The binder, a nanobody, covers a largely helical surface of a site-specific integrase from Anaerotignum, where nonpolar side chains lie among charged ones. The structures are predictions, and the binding outcomes are computed from them rather than measured.

Target sequence: MNANCLNQKNIEIYLQYLKEQEKSTGTLEKYKRELYELLTFLSGKNESKEELISWKAKLEQKYCPAGVNGRLVAANGFFLFLADMICA

Starting nanobody: EVQLVESGGGLVQPGGSLRLSCAASDYISNILIVGWYRQAPGKGREFVAAIVRGGSTIYADSVKGRFTISRDNSKNTVYLQMNSLRAEDTAVYYCAAKLRPNSPRLYWGQGTQVTVSS

Modelled complex:
């Protein structure tokens, strides 16, 4: 699958999916910010190992290790949802 | 545990329409997400469309604008309306459901054949 799966509509569907799992409003807002940050970084490019390595490096310039890890976890959960349900 | 039964497949000419049904043994309002997938001979299974419990819908780019997923809670059924059918839509169509967020597996129906041929 390609960049057509990495879009604002699919982020909102993923957030609704998480809301149905009874995540708190605060958790959903945090994930929304982090996933939109990812979407902005990719700027229409496909996710790839190279792009994710670059994103991690950029995050390390701005956030502490816990903040970096949190964002990587959020992105990985979204990618698994896409692969499992949408963009096999 | 949920049982899914697809129906509505058949032979149709290019440009035609079919409506597939996916009947569930559990209330579809309790199912987190229901999706349609298809598999053509010699190819991998590909995603077609999904509907999330909250009502949001998702479509593969190849079917967007031609296919519509919907649900009818009173009949405990999810539908896939397929319009403007093409030869490349020929496949076995499966519905699949995810019941809970922490379940690692989808529950699959047995499939229904759709053949688009002149």
């Amino acid at each position: 699958m390609n960049a057509n799966c990495l879009n604002q509509k699919n982020i909102e569907i993923y957030l609704q999916y998480l809301k149905e799992q009874e995540k708190s409003t605060g958790t959903l807002e945090k994930y929304k910010r982090e996933l939109y940050e990812l979407l902005t970084f990719l700027s229409g490019k496909n996710e790839s190992k190279e792009e994710l390595i670059s994103w991690k490096a950029k995050l390390e310039q701005k956030y502490c290790p816990a903040g970096v890890n949190g964002r990587l976890v959020a992105a990985n959960g979204f990618f698994l949802f896409l692969a499992d349900m949408i963009c096999a | 545990e949920v049982q899914l039964v697809e129906s509505g497949g058949g032979l149709v000419q290019p440009g035609g329409s079919l409506r597939l049904s996916c009947a569930a043994s559990d209330y579809i309002s309790n199912i987190l997400i229901v999706g349609w997938y298809r598999q053509a001979p010699g190819k991998g299974r590909e995603f077609v469309a999904a509907i999330v419990r909250g009502g949001s819908t998702i479509y593969a780019d190849s079917v967007k604008g031609r296919f519509t997923i919907s649900r009818d809670n009173s009949k405990n059924t999810v539908y896939l309306q397929m319009n403007s059918l093409r030869a490349e839509d020929t496949a076995v169509y499966y519905c699949a459901a995810k019941l809970r967020p922490n379940s690692p597996r989808l529950y699959w129906g047995q499939g229904t054949q759709v053949t688009v041929s002149s």

Numbering runs sequentially along each chain, without an antibody scheme. At the start, the nanobody's I33, Y37, F47 and L106 gather around the target's M85, while its R53 and K98 form salt bridges with the target's E20 and D84, respectively. Every edit is to the nanobody.

## Design 1

Q: What does K98R, in CDR3, do to the starting design?

A: Predicted binding is reduced. K98 pairs with the target's D84 and rests against M85. Arginine keeps the charge but yields no reliable pose, so charge alone seems insufficient.

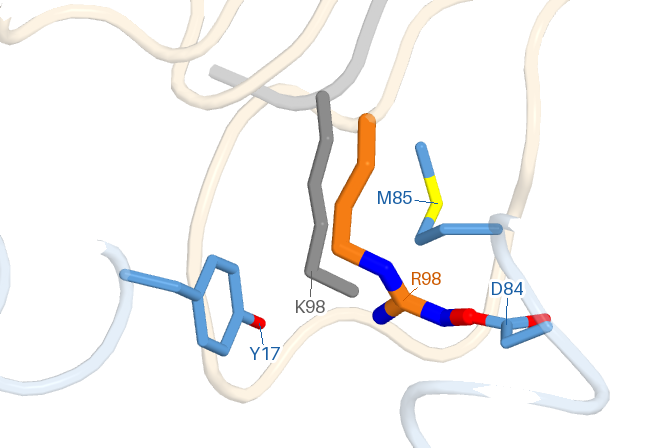
K98R near the target's Y17, D84 and M85, with the old side chain gray, the new one orange and target residues blue. Only one of the repeated predictions is pictured each time, with dashes for its possible hydrogen bonds; the description keeps to bonds found in a majority of the models.

## Design 2

Q: What about I58V in CDR2, with S103P and L106P in CDR3?

A: Predicted binding is greatly improved. Position 58 trades the target's I86 for K9 while keeping I13. P106 adds the target's D84 to leucine's M85 contact, and position 103 still has no lasting partner. Elsewhere, the binder's I33 gains the target's F81. Prolines may stiffen CDR3 helpfully, but no edit is isolated. All three carry forward as the running best.

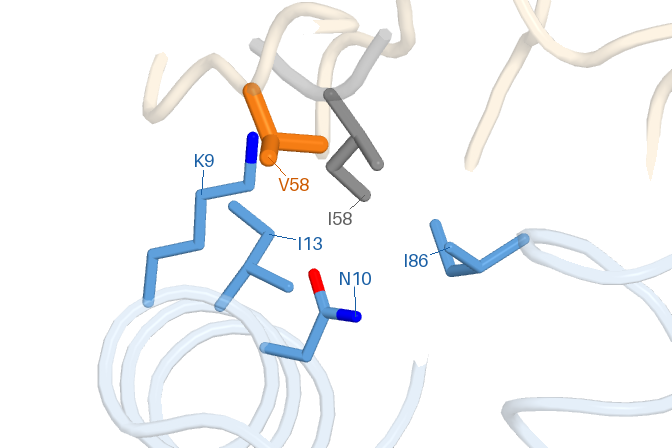
I58V beside the target's K9, N10, I13 and I86.

## Design 3

Q: How does K98R fare on this background?

A: Predicted binding is sharply reduced. Arginine retains the salt bridge to the target's D84 and the M85 contact, but leans on Y17 instead of D84. Its broader tip may fit this space less well than lysine's.

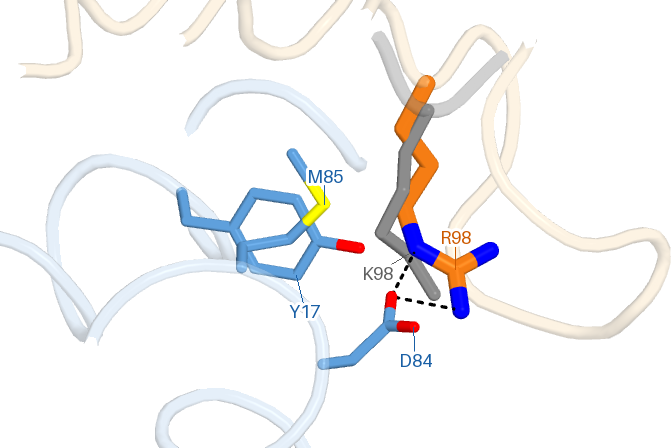
K98R among the target's Y17, D84 and M85.

## Design 4

Q: What follows from R53K and G54F in CDR2, plus R105Y in CDR3?

A: Predicted binding is much reduced, and no dependable pose emerges. In the running best, R53 holds the target's E20 by a salt bridge and a backbone hydrogen bond, G54 grazes E20, and R105 grazes D84. Lysine may not reproduce that grip, or phenylalanine may crowd it.

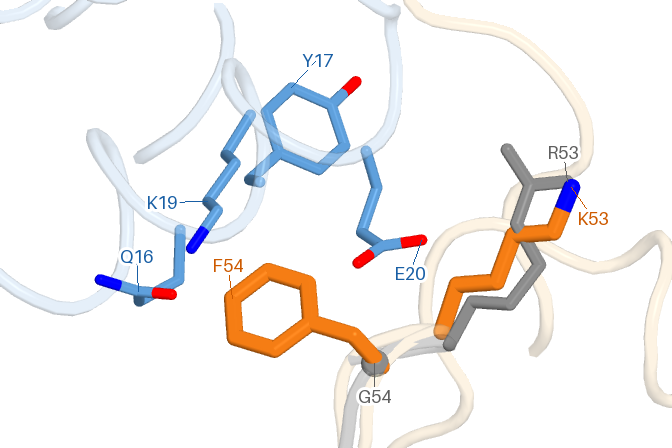
G54F and R53K laid onto the earlier pose, near the target's Q16, Y17, K19 and E20.

## Design 5

Q: What happens with S56I alone, in CDR2?

A: The edit leaves predicted binding greatly reduced. Isoleucine touches the target's Q16 just as serine does, while the binder's V58 loses the target's K9. Branching close to the backbone may disturb the loop.

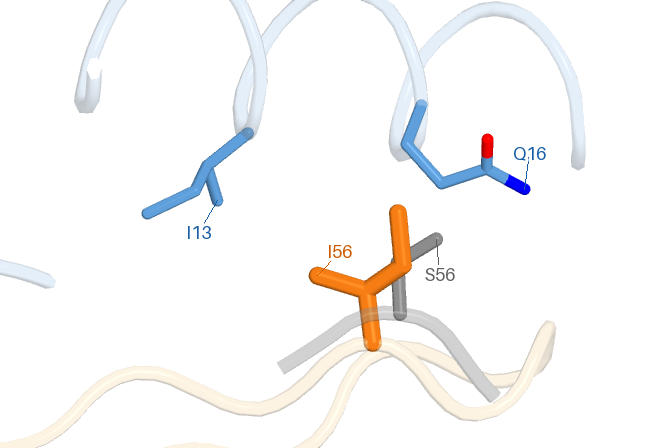
S56I next to the target's I13 and Q16.

## Design 6

Q: And I33V in CDR1, with G54K and Y59T in CDR2?

A: Predicted binding is markedly reduced. The shorter V33 keeps the target's Y17 and M85 but misses F81. K54 reaches the target's Q16 and E20, yet R53's hydrogen bond to E20 disappears, as does position 59's backbone bond to K9. Any of these losses could matter.

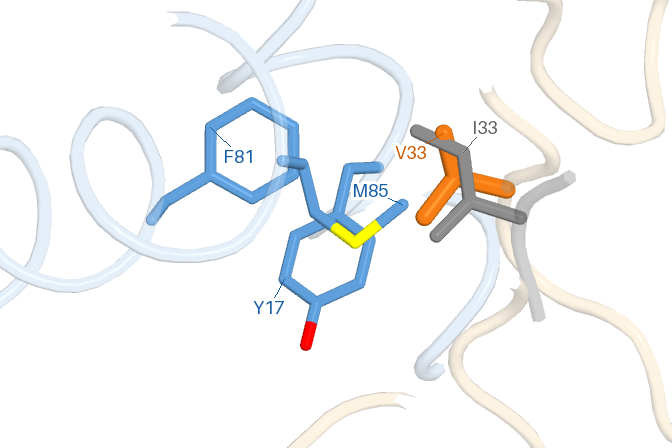
I33V facing the target's Y17, F81 and M85.

## Design 7

Q: Where do I33N, V58I and Y59H lead?

A: To greatly reduced predicted binding, in a different pose. N33 hydrogen-bonds to the target's D84, leaving Y17 and F81 to the binder's I58. H59 only brushes the target's Q16, with no bond to K9. Polar asparagine plausibly suits the aromatic patch poorly.

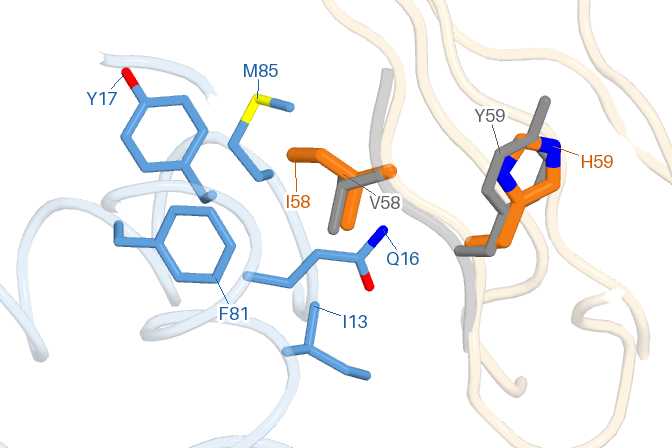
V58I and Y59H, with the old binder laid onto the new pose, near the target's I13, Q16, Y17, F81 and M85.

## Design 8

Q: What comes of S56M, K98W and P106Y together?

A: Predicted binding is heavily reduced, with no trustworthy pose. Tryptophan cannot replace K98's salt bridge to the target's D84, and both new rings may crowd M85. The share owed to M56, replacing a serine against the target's Q16, is unknown.

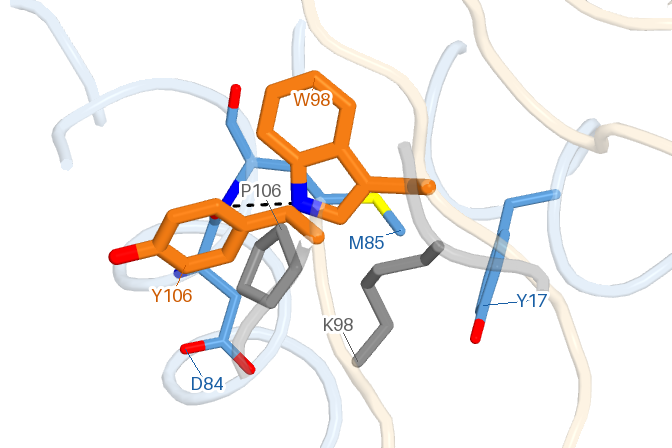
K98W and P106Y with the target's Y17, D84 and M85.

## Design 9

Q: How about G35K in CDR1, alongside S56D and R105G?

A: Predicted binding is strongly reduced, and the pose is unresolved. G35 lies just within reach of the target's M85, where a long, charged lysine may find no room. The other edits alter contacts with the target's Q16 and D84, so the cause remains open.

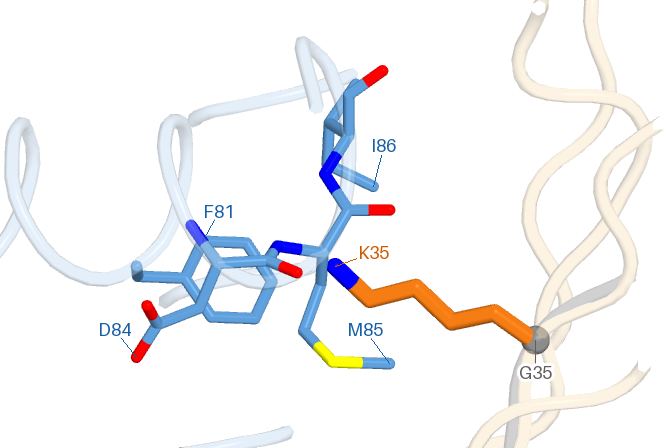
G35K laid onto the earlier pose, by the target's F81, D84, M85 and I86.

## Design 10

Q: What if R53L, S56L and K98M are combined?

A: Predicted binding is reduced by a wide margin. L53 still meets the target's E20, L56 adds I13, and M98 lies against Y17 and M85. The salt bridges to E20 and D84 vanish, however, and nonpolar contact apparently does not compensate.

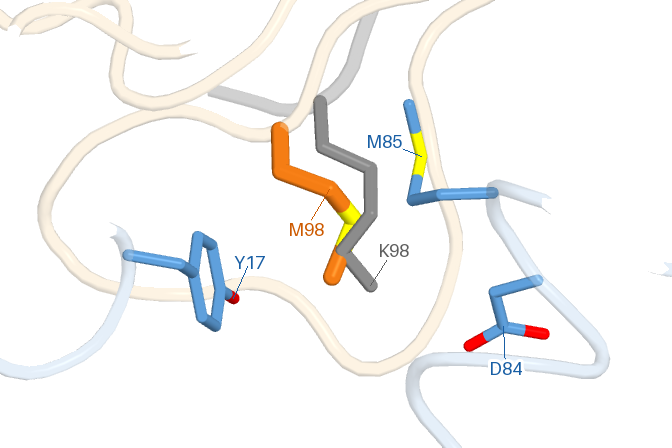
K98M amid the target's Y17, D84 and M85.

## Design 11

Q: What does P104R do in CDR3?

A: Predicted binding is improved. Proline has no regular partner here, and arginine only skims the target's D84. The benefit may be indirect: the binder's R100 now forms a salt bridge with the target's E22, and K98 gains Y17, although P101 slips off Q21. P104R joins the running best.

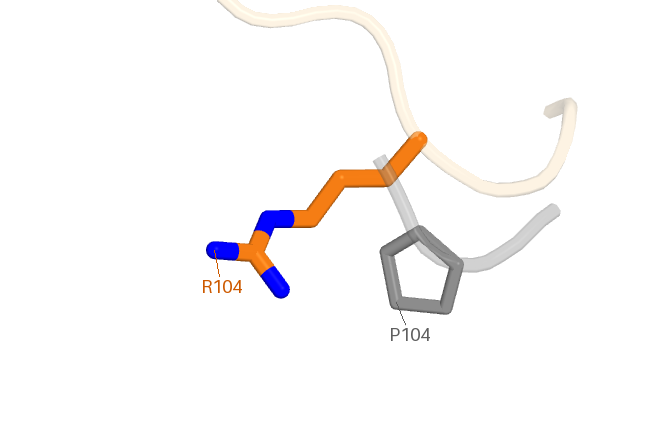
P104R, with the old binder laid onto the new pose and no target residue close enough to draw.

## Design 12

Q: What is the effect of I33V, S56I and P103L?

A: Predicted binding is greatly reduced, and the nanobody docks differently. In the running best, I33 sits on the target's Y17, F81 and M85, and P103 now on Y17 and Q21. Neither replacement holds a contact, while I56 moves to the target's E47, S48, L52 and F79.

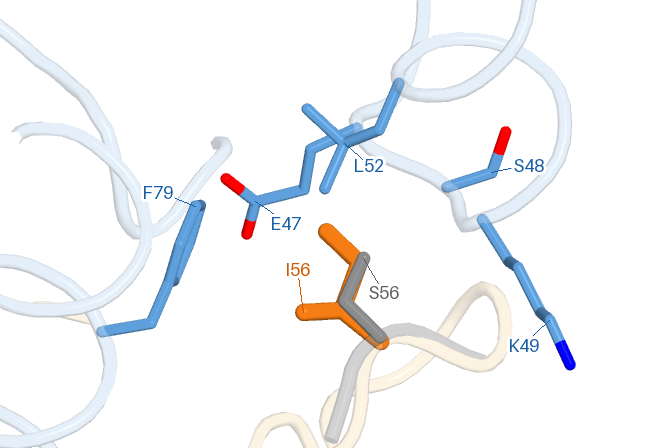
S56I, with the old binder laid onto the new pose, near the target's E47, S48, K49, L52 and F79.

## Design 13

Q: How do L32M in CDR1, S56R and P103R compare?

A: Predicted binding is reduced. M32 keeps the target's Y17 and E20 but loses Q21, and R103 gives up both Y17 and Q21. R56 extends to the target's E12 and I13, which seems not to offset those losses.

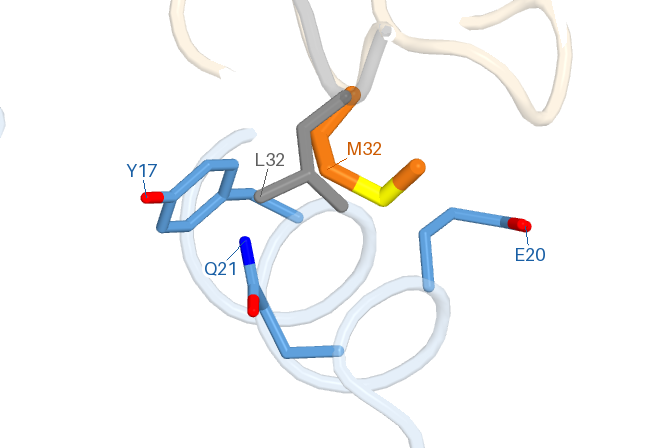
L32M against the target's Y17, E20 and Q21.

## Design 14

Q: What about S56L on its own?

A: Predicted binding is essentially unchanged, so serine stays. Leucine keeps the target's Q16 and adds I13, to no evident benefit. It branches farther from the backbone than isoleucine, which may explain the contrast with design 5, though the backgrounds differ.

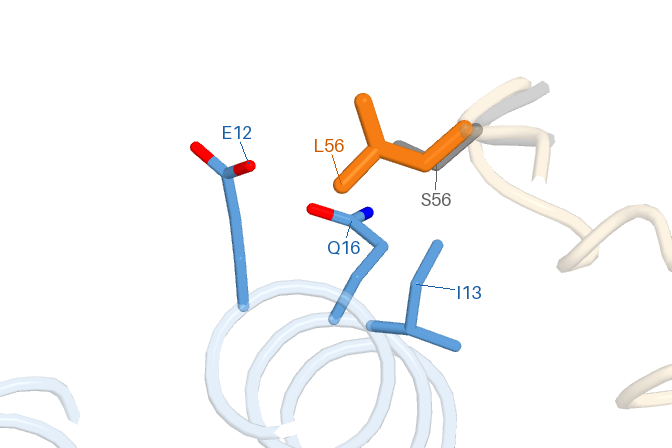
S56L beside the target's E12, I13 and Q16.

## Design 15

Q: And P106Y by itself?

A: Predicted binding is steeply reduced. Tyrosine preserves proline's contacts with the target's D84 and M85, and even hydrogen-bonds to the D84 backbone. The contacts do not explain the result; proline's compact, rigid ring may be what counts.

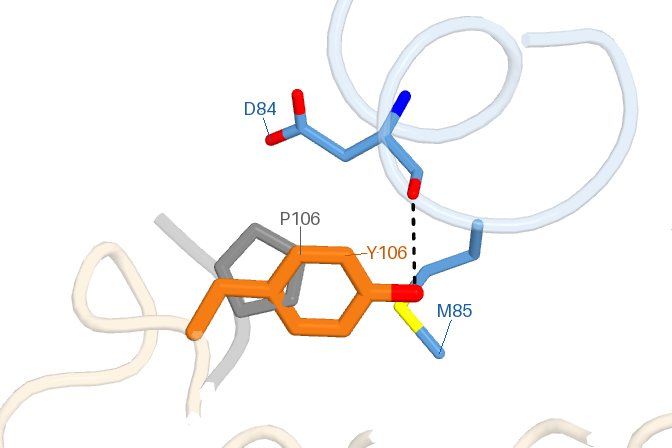
P106Y at the target's D84 and M85.

## Design 16

Q: What results from V52I and R53Y in CDR2, with P101Q in CDR3?

A: Predicted binding is far reduced, without a credible pose. In the running best, V52 touches the target's Q16 and P101 grazes Q21. Tyrosine removes R53's charge pairing with the target's E20, a plausible but unisolated cause.

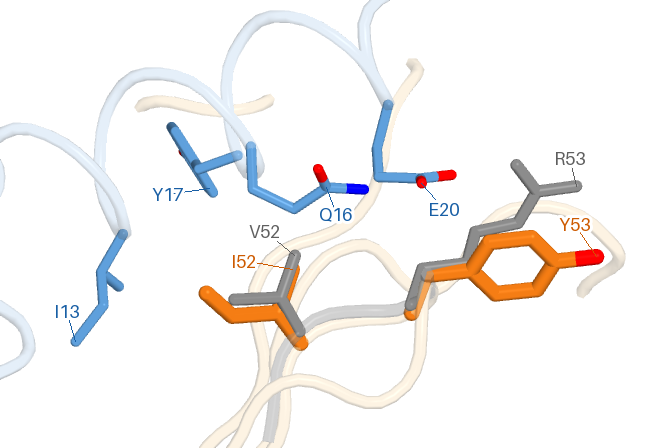
V52I and R53Y near the target's I13, Q16, Y17 and E20.

## Design 17

Q: What do S56R, R100K and R104P do together?

A: They leave predicted binding much reduced. R56 again reaches the target's E12 and I13, but K100 merely brushes Y17, losing the E22 salt bridge, and P104 has no partner. The binder's K64 also nears the target's K9, a possible repulsion.

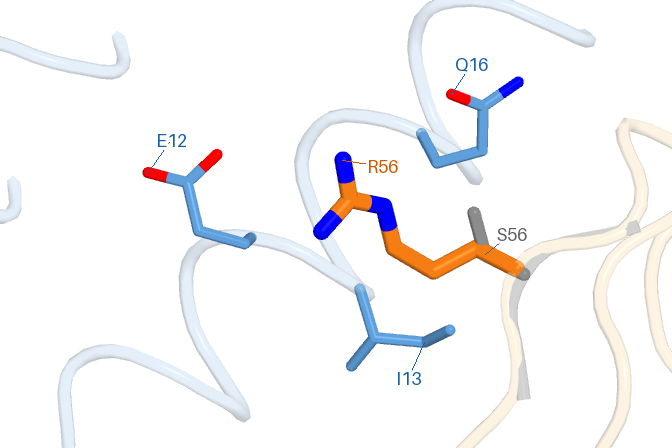
S56R alongside the target's E12, I13 and Q16.

## What the predictions favor

The overall best is design 11, carrying I58V, S103P, P104R and L106P. Its predicted binding is greatly improved over the start, with moderate confidence in the modelled interface.

Final nanobody: EVQLVESGGGLVQPGGSLRLSCAASDYISNILIVGWYRQAPGKGREFVAAIVRGGSTVYADSVKGRFTISRDNSKNTVYLQMNSLRAEDTAVYYCAAKLRPNPRRPYWGQGTQVTVSS

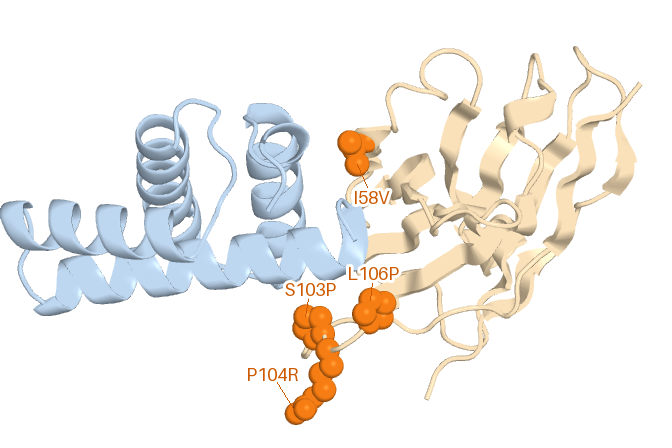
The final complex, with the target pale blue, the binder pale orange and side chains differing from the start as orange spheres.

The predictions favor nonpolar cover for the target's Y17, F81 and M85, supplied by the binder's L32, I33, P103 and P106, with Y37 bonding to the M85 backbone. Nearby, the binder's V58 meets the target's K9 and I13, and position 56 accepts serine or leucine against Q16.

The target's acids call for positive partners: R53 for E20, R100 for E22 and K98 for D84, with R104 apparently helping indirectly. Single edits argue against arginine at binder position 98, isoleucine at 56 and tyrosine at 106. Combined edits suggest, less firmly, avoiding smaller or polar residues at 33, bulk at 35 and 54, and any loss of the salt bridges.